The target was a gammaproteobacterial protein with a glyoxalase/fosfomycin resistance/dioxygenase domain. Its site lay mostly on beta strands, where a hydrophobic patch of leucine, isoleucine and phenylalanine sat among three arginines, with a glutamate on a nearby loop.

The target sequence was: MTEDPRPSFAIGHMRLAVEDVPAAYGFFVRHGMRGILERDAFAILELRGGTHLILNEAEIPIPNGERAPFDLMVDDIDETHRRFVEDGVEATTIERGNIHDSFSVKGPSGYSIPINSSHVAGVV

The starting design, a helical minibinder of 93 residues, was: PTNEEFIEIIIKDARVFKRDPELFREFARAAKEHEKELESEFTRIVKERRASGEITLENKGDIVFGFNVLYDAGIKAEEGDPAEVAELLAFLN

Computed backbone of the complex, before any changes:
């Protein structure tokens, strides 16, 4: 039997408190997540690799520009940036760094969502 | 079980519904028949217990998660969609 060399942990769920759950769900589905469950005050979305984003209703207002507690890694940062801009999403310019390229988008509830070029090779 | 009894089970441990298929079927029927009442009662109880401190903000997240997964799974079960039910119930772990 072959041992599984992968690390012991994986991210299972991330949570994001938002002011309008249906609006946030629609944003994430439109831009590449798979919709699992949408209700008025709760939602589940799926990212690549079987990880999930849980949306819940915020108890207090979200400060505009609040940094999301996660970033999104994409295969093609230029294409991703182009698609966000074409969809009318507010996006910063792409910063071409030593480690990765990056930009941020204004997401649901005014969150700033970091988008990074991929730092993995192969299948996730 | 009454709506309040279902809600108490969910608050304590939503995974009971995964281990007890008959209880889940009863909940699914209630979700279909008492849609607005069940959700309204859940919201009220959670709000009251959040205010009293019986439910913390962190616990609320898990409780709300369990209710919404079971509710949607229950509706899907009543619609005859066993694959979607299985996918949803897998979240209760």
């Amino acid at each position: 039997m072959t041992e599984d060399p992968r690390p012991s942990f994986a991210i299972g769920h991330m949570r994001l408190a938002v002011e309008d759950v249906p609006a946030a769900y629609g944003f994430f589905v439109r831009h590449g997540m798979r919709g699992i469950l949408e209700r008025d005050a709760f939602a589940i979305l799926e990212l690549r690799g079987g990880t999930h984003l849980i949306l819940n209703e915020a108890e207090i207002p979200i400060p505009n520009g609040e940094r999301a507690p996660f970033d999104l890694m994409v295969d093609d940062i230029d294409e991703t940036h182009r698609r966000f801009v074409e969809d009318g999403v507010e996006a910063t310019t792409i910063e071409r760094g030593n480690i990765h390229d990056s930009f941020s988008v204004k997401g649901p509830s005014g969150y700033s969502i970091p988008i990074n070029s991929s730092h993995v090779a192969g299948v996730v | 079980p009454t709506n309040e009894e279902f809600i108490e089970i969910i608050i304590k441990d939503a995974r009971v519904f995964k281990r007890d298929p008959e209880l889940f079927r009863e909940f699914a029927r209630a979700a279909k028949e008492h849609e607005k009442e069940l959700e309204s009662e859940f919201t009220r109880i959670v709000k009251e217990r959040r205010a009293s401190g019986e439910i913390t903000l962190e616990n609320k997240g898990d409780i709300v998660f369990g209710f919404n997964v079971l509710y949607d799974a229950g509706i899907k079960a009543e619609e005859g969609d066993p694959a979607e039910v299985a996918e949803l119930l897998a979240f209760l772990n």

All structures and changes in binding were computed, and none was confirmed by measurement.

The first candidate carried Tyr71Leu, in the binder's fourth helix, where the tyrosine had rested against target Arg39. With this substitution, predicted binding got better. Leucine kept that contact, and the arginine gained salt bridges to binder Glu35 and Asp72 while losing a hydrogen bond to binder Asn68. The smaller side chain probably let it reach those acids. This became the working design.

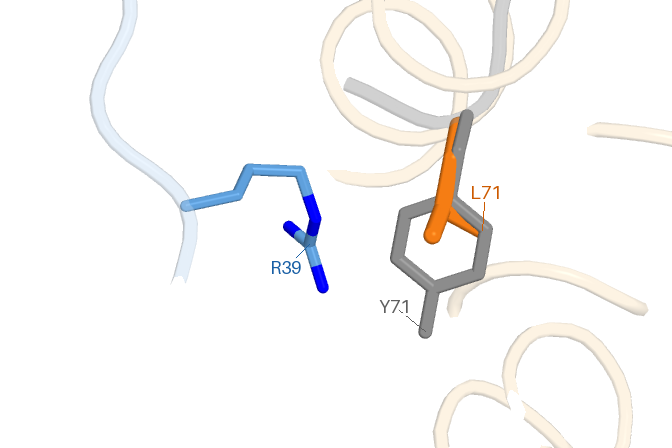
Tyr71Leu is shown beside target Arg39, with the old side chain gray, the new one orange and the target's residues blue. Dashes in these pictures mark polar contacts in a single prediction; only those that persist from model to model count as bonds in the text.

Next came Glu84Lys, in the fifth helix, where the glutamate had no steady contact with the target. Against the working design, it won on predicted binding and was kept. Lysine donated a hydrogen bond to the backbone of target Ile36, which apparently outweighed a lost contact between binder Val64 and target Phe42.

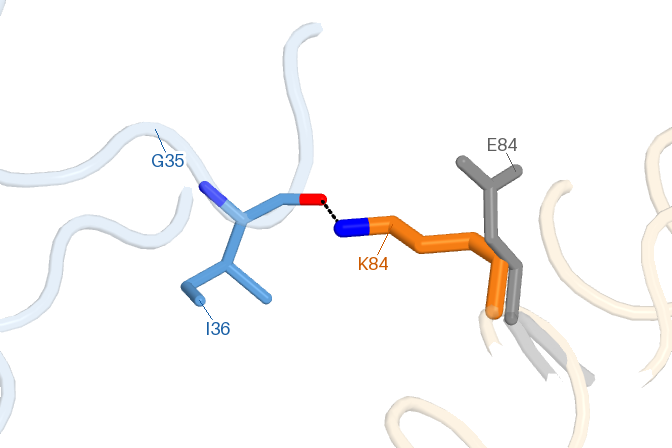
Glu84Lys is shown with target Gly35 and Ile36.

Asn68Phe replaced a fourth-helix asparagine that lay against target Arg39 and Phe42. When it was applied, computed binding went down. The ring touched both residues, but binder Leu71 lost its contact with the arginine, which suggested crowding. The asparagine stayed.

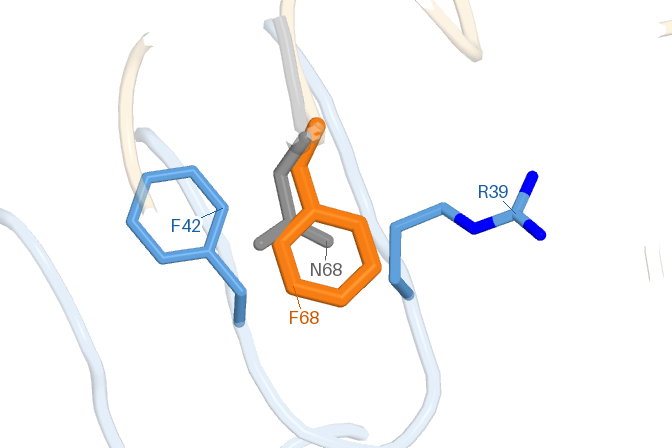
Asn68Phe is shown with target Arg39 and Phe42.

Ile75Val shortened a fourth-helix residue that only grazed target Arg39. Here, predicted binding stayed about where it was. Valine made no steady contact, so the original touch probably mattered little. The working design kept isoleucine.

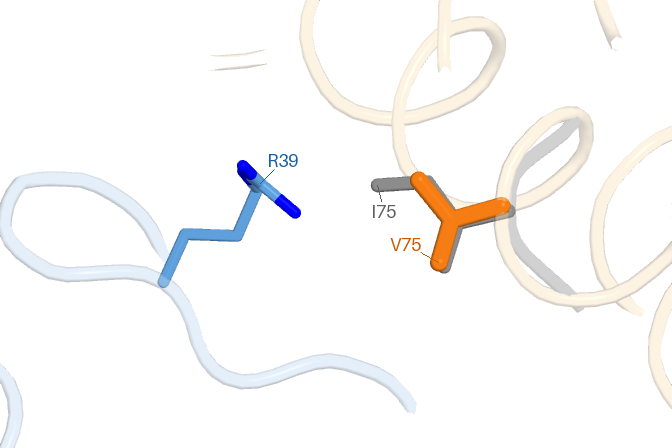
Ile75Val is shown with target Arg39.

Val46Ile enlarged a third-helix residue that had no lasting contact with the target. In the prediction, it roughly tied with the working design and was not adopted. Isoleucine found no partner either, presumably because the position lay outside the interface.

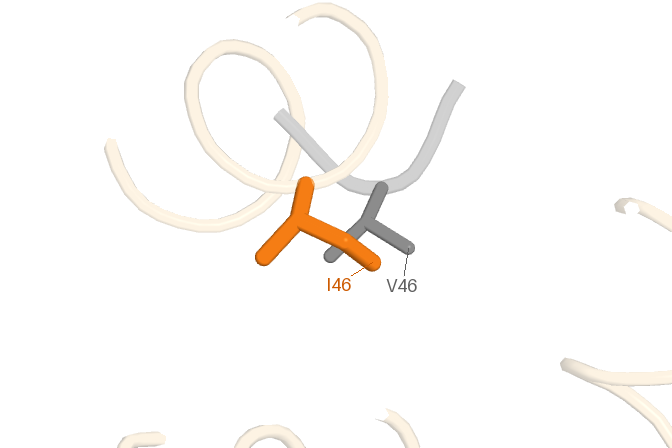
Val46Ile is shown with no target residue near enough to draw.

Asp72Glu lengthened a fourth-helix acid that touched target Leu37 and formed a salt bridge with target Arg39. Once it was made, predicted binding went up. Glutamate had the same partners, so the contacts alone did not explain the gain, though its extra methylene may have eased the reach to the arginine. It joined the working design.

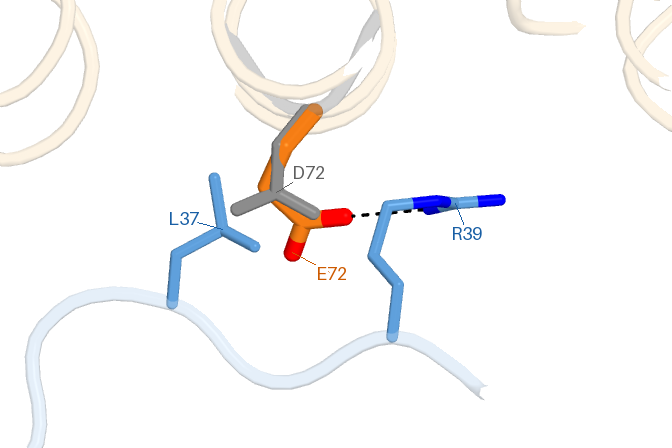
Asp72Glu is shown with target Leu37 and Arg39.

Glu35Lys reversed the charge of a third-helix residue that paired with target Arg39. For this candidate, modelled binding got far worse. Binder Asn68 regained its hydrogen bond to the arginine, but the salt bridge gave way to two neighbouring positive charges, and their repulsion was a likely cause. Glutamate was retained.

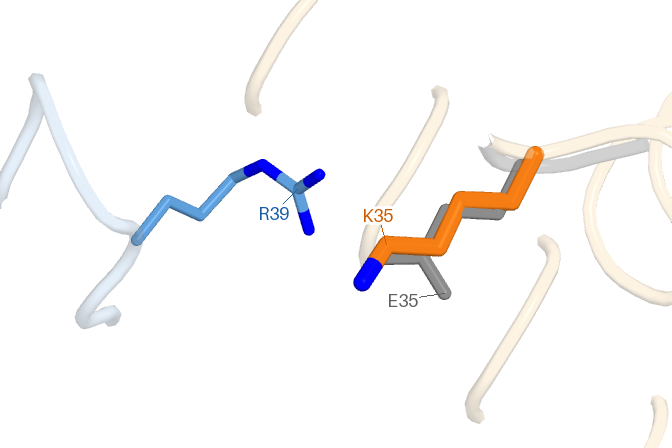
Glu35Lys is shown with target Arg39.

Glu72Trp put a large aromatic ring in place of the binder glutamate that met target Leu37 and bridged to target Arg39. It lost to the working design on predicted binding and was set aside. Tryptophan lay against both residues, and the hydrogen bond from binder Asn68 returned, but neither seemed to make up for the missing salt bridge.

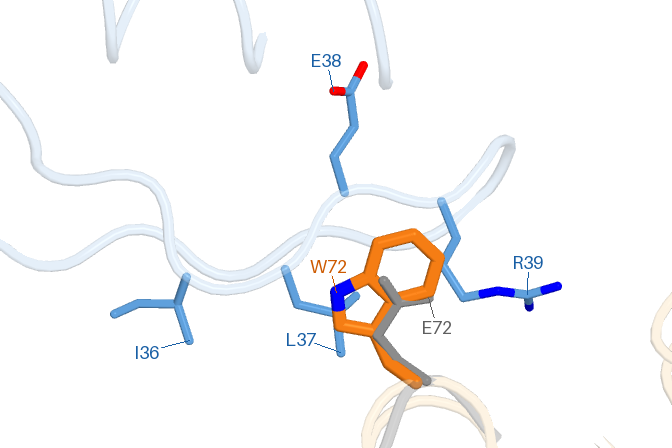
Glu72Trp is shown with target Ile36, Leu37, Glu38 and Arg39.

Asn68Tyr changed the binder asparagine beside target Arg39 and Phe42. With tyrosine in place, computed binding fell, and the candidate was dropped. Both contacts persisted, while binder Glu87 came near the like-charged target Glu46. As with phenylalanine, a ring may have fitted poorly where a small amide had sat.

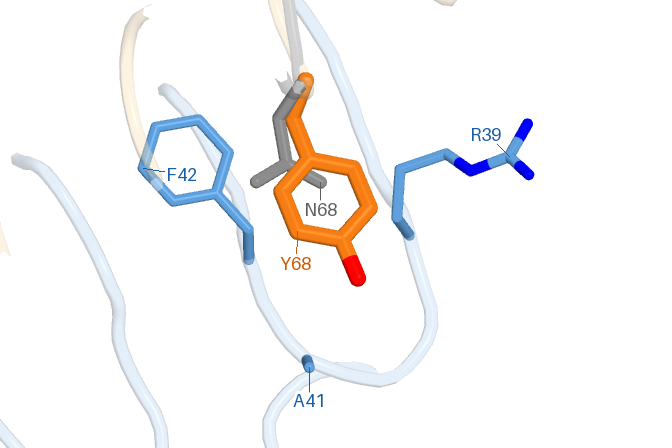
Asn68Tyr is shown with target Arg39, Ala41 and Phe42.

Glu35Arg exchanged one of the third helix's salt-bridge partners for target Arg39. Predicted binding got much worse, so the working design stood. The new arginine put its positive charge close to the target's, just as lysine had, pointing to charge more than shape as the problem.

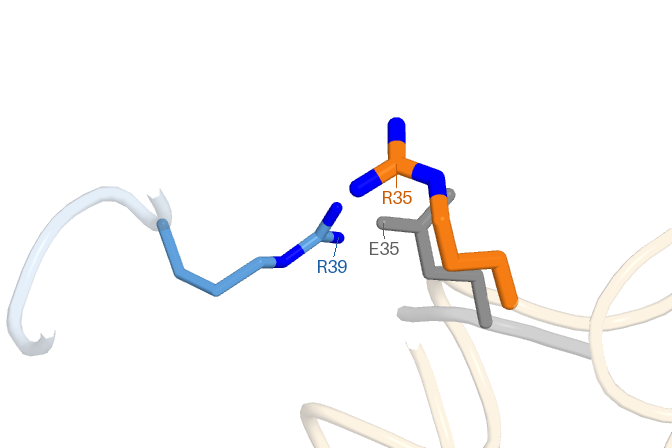
Glu35Arg is shown with target Arg39.

Leu71Trp enlarged the fourth-helix leucine that leaned on target Arg39. Against the working design, it was predicted to lose by a wide margin. Tryptophan still touched the arginine, but the salt bridge from the binder's own Glu39 disappeared. Like the original tyrosine, a bulky ring here seemed to keep the arginine from some of its acidic partners. Leucine stayed.

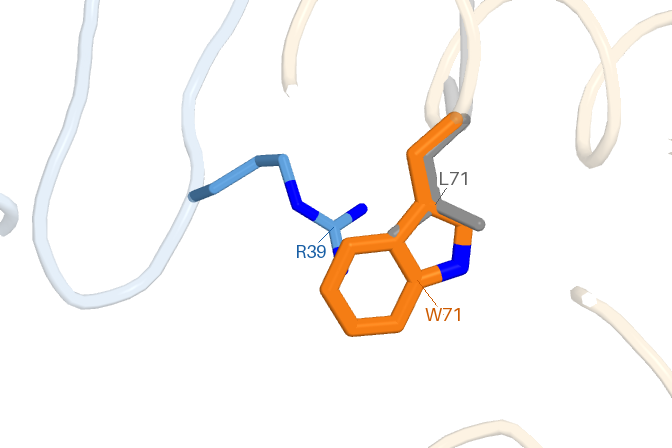
Leu71Trp is shown with target Arg39.

Asn68Leu placed a hydrophobic side chain of similar size where the binder's asparagine met target Arg39 and Phe42. When it was applied, modelled binding dropped sharply, and it was not kept. Leucine held only the phenylalanine, and binder Lys60, Phe65 and Leu71 lost their respective contacts with target Glu59, Ile54 and Arg39. Losses spread so widely suggested that the fourth helix had shifted.

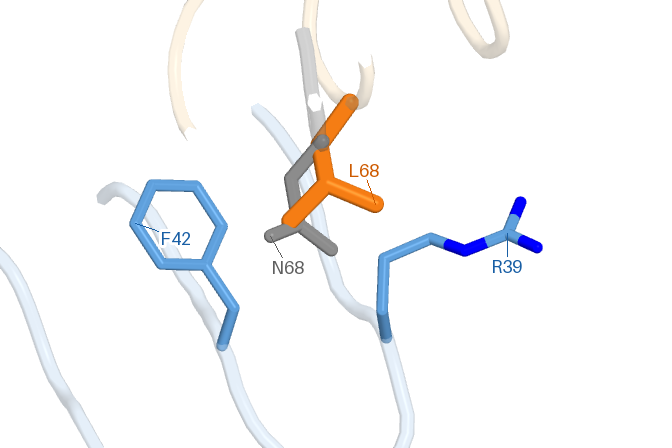
Asn68Leu is shown with target Arg39 and Phe42.

Asp62His replaced a fourth-helix acid that formed a salt bridge with target Arg15. In this case, predicted binding remained about the same. Histidine had no steady partner, so the bridge was perhaps worth little, as is common for ion pairs exposed to water. The working design kept aspartate.

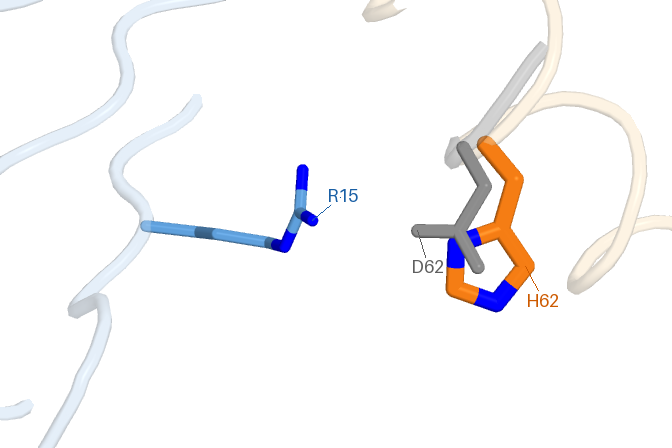
Asp62His is shown with target Arg15.

Leu88Lys put a charge on a fifth-helix position that rested on target Leu37. It fell behind the working design in computed binding and was left out. Lysine kept that contact and hydrogen-bonded to the backbone of target Ile36, but binder Lys84 lost its own bond there, and binder Glu87 lost its salt bridge to target Arg34. New links from binder Arg50 to target Glu59 and from the backbone of binder Gly61 to target Arg15 apparently did not compensate.

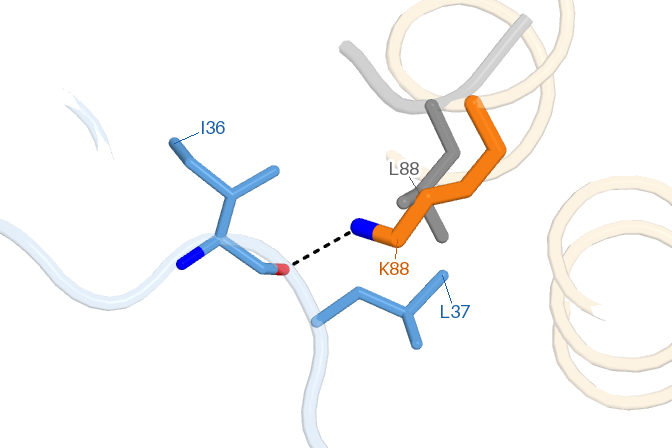
Leu88Lys is shown with target Ile36 and Leu37.

Asn68Asp turned the binder amide next to target Arg39 and Phe42 into an acid. With it, predicted binding went down, and asparagine was retained. The contacts did not explain this: aspartate kept both neighbours and added a salt bridge to the arginine, while binder Arg50 paired with target Glu59. Possibly another charge was unwelcome beside an arginine already served by three acids.

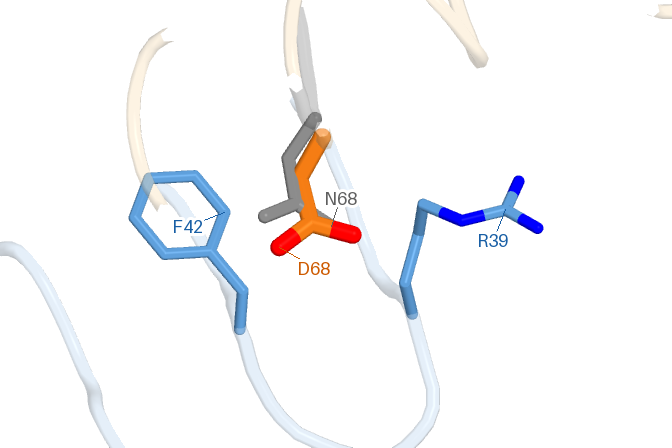
Asn68Asp is shown with target Arg39 and Phe42.

Glu39Tyr replaced the other third-helix glutamate that paired with target Arg39. Here, modelled binding got worse. Tyrosine only brushed target Ala41, probably a poor exchange for a salt bridge, and it was not carried forward.

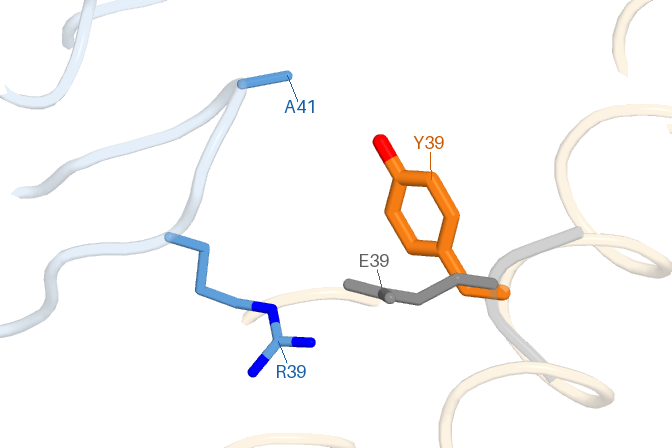
Glu39Tyr is shown with target Arg39 and Ala41.

Val69Ala trimmed a fourth-helix residue in light contact with target Leu37 and Ile44. Against the working design, it lost on predicted binding, so valine stayed. Alanine grazed only the leucine. Binder Glu87 gained a contact with target Ile36, but binder Lys84 and Glu87 came near the like charges of target Arg34 and Glu46, respectively. Valine may have filled space that kept the helices seated.

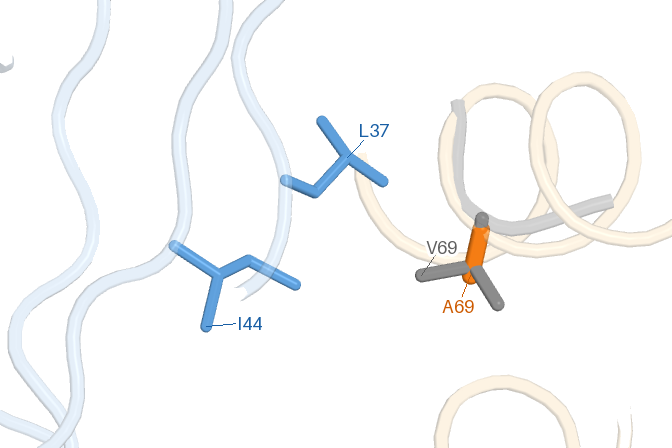
Val69Ala is shown with target Leu37 and Ile44.

Gly61Asn added a side chain early in the fourth helix, where the working design's glycine had no steady target contact. Once it was applied, computed binding rose, and the substitution was kept. Asparagine lightly touched target Arg15 and Asn56, while binder Arg50 bridged to target Glu59 and binder Glu87 settled against target Ile36. The benefit may have been partly indirect, since replacing glycine can steady a backbone.

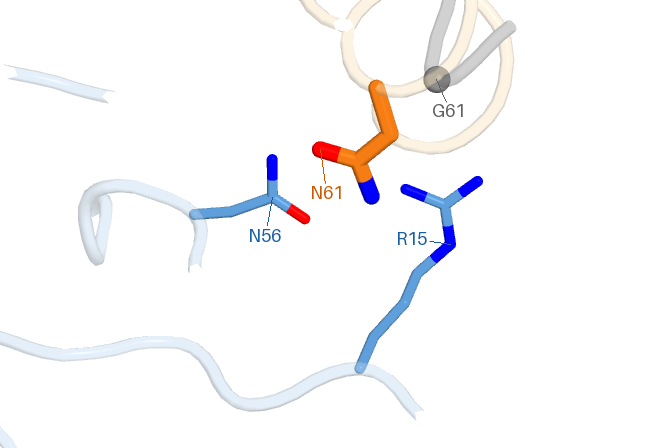
Gly61Asn is shown with target Arg15 and Asn56.

That candidate was the best overall. It combined Tyr71Leu, Glu84Lys, Asp72Glu and Gly61Asn, had a confidently modelled interface, and was predicted to bind far better than the start.

Its sequence was: PTNEEFIEIIIKDARVFKRDPELFREFARAAKEHEKELESEFTRIVKERRASGEITLENKNDIVFGFNVLLEAGIKAEEGDPAKVAELLAFLN

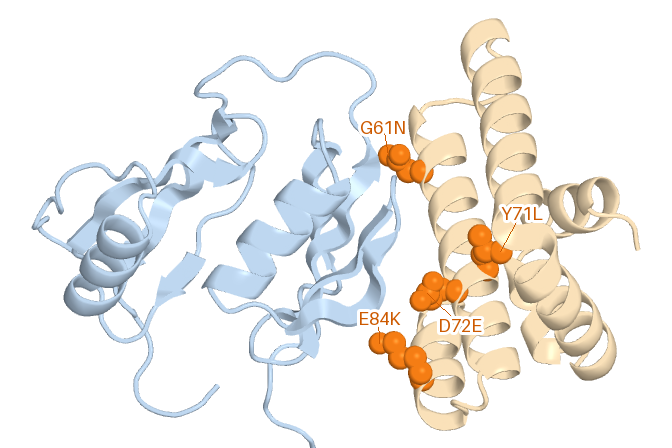
The whole final complex is shown with the target pale blue, the binder pale orange and the side chains that differ from the start as orange spheres.

So what did this target want from a binder? Above all, the predictions favored acids around target Arg39, with glutamates at binder positions 35, 39 and 72. Beside them they favored leucine at 71 and a small, neutral, polar asparagine at 68, which outranked every replacement tried. Binder Val64, Phe65, Leu88 and Phe91 covered the hydrophobic patch, although of these only Leu88 was varied. The predictions also preferred valine over alanine at 69, asparagine over glycine at 61, and a lysine at 84 that reached the target's backbone. Binder Arg50, Lys60, Asp62 and Glu87 supplied further salt bridges, though the one from Asp62 appeared dispensable.

The things to avoid, by the same predictions, were a positive charge at binder position 35, lysine at 88, leucine or aspartate at 68, and aromatic rings at 39, 68, 71 or 72, around the arginine on which so much of the modelled interface converged.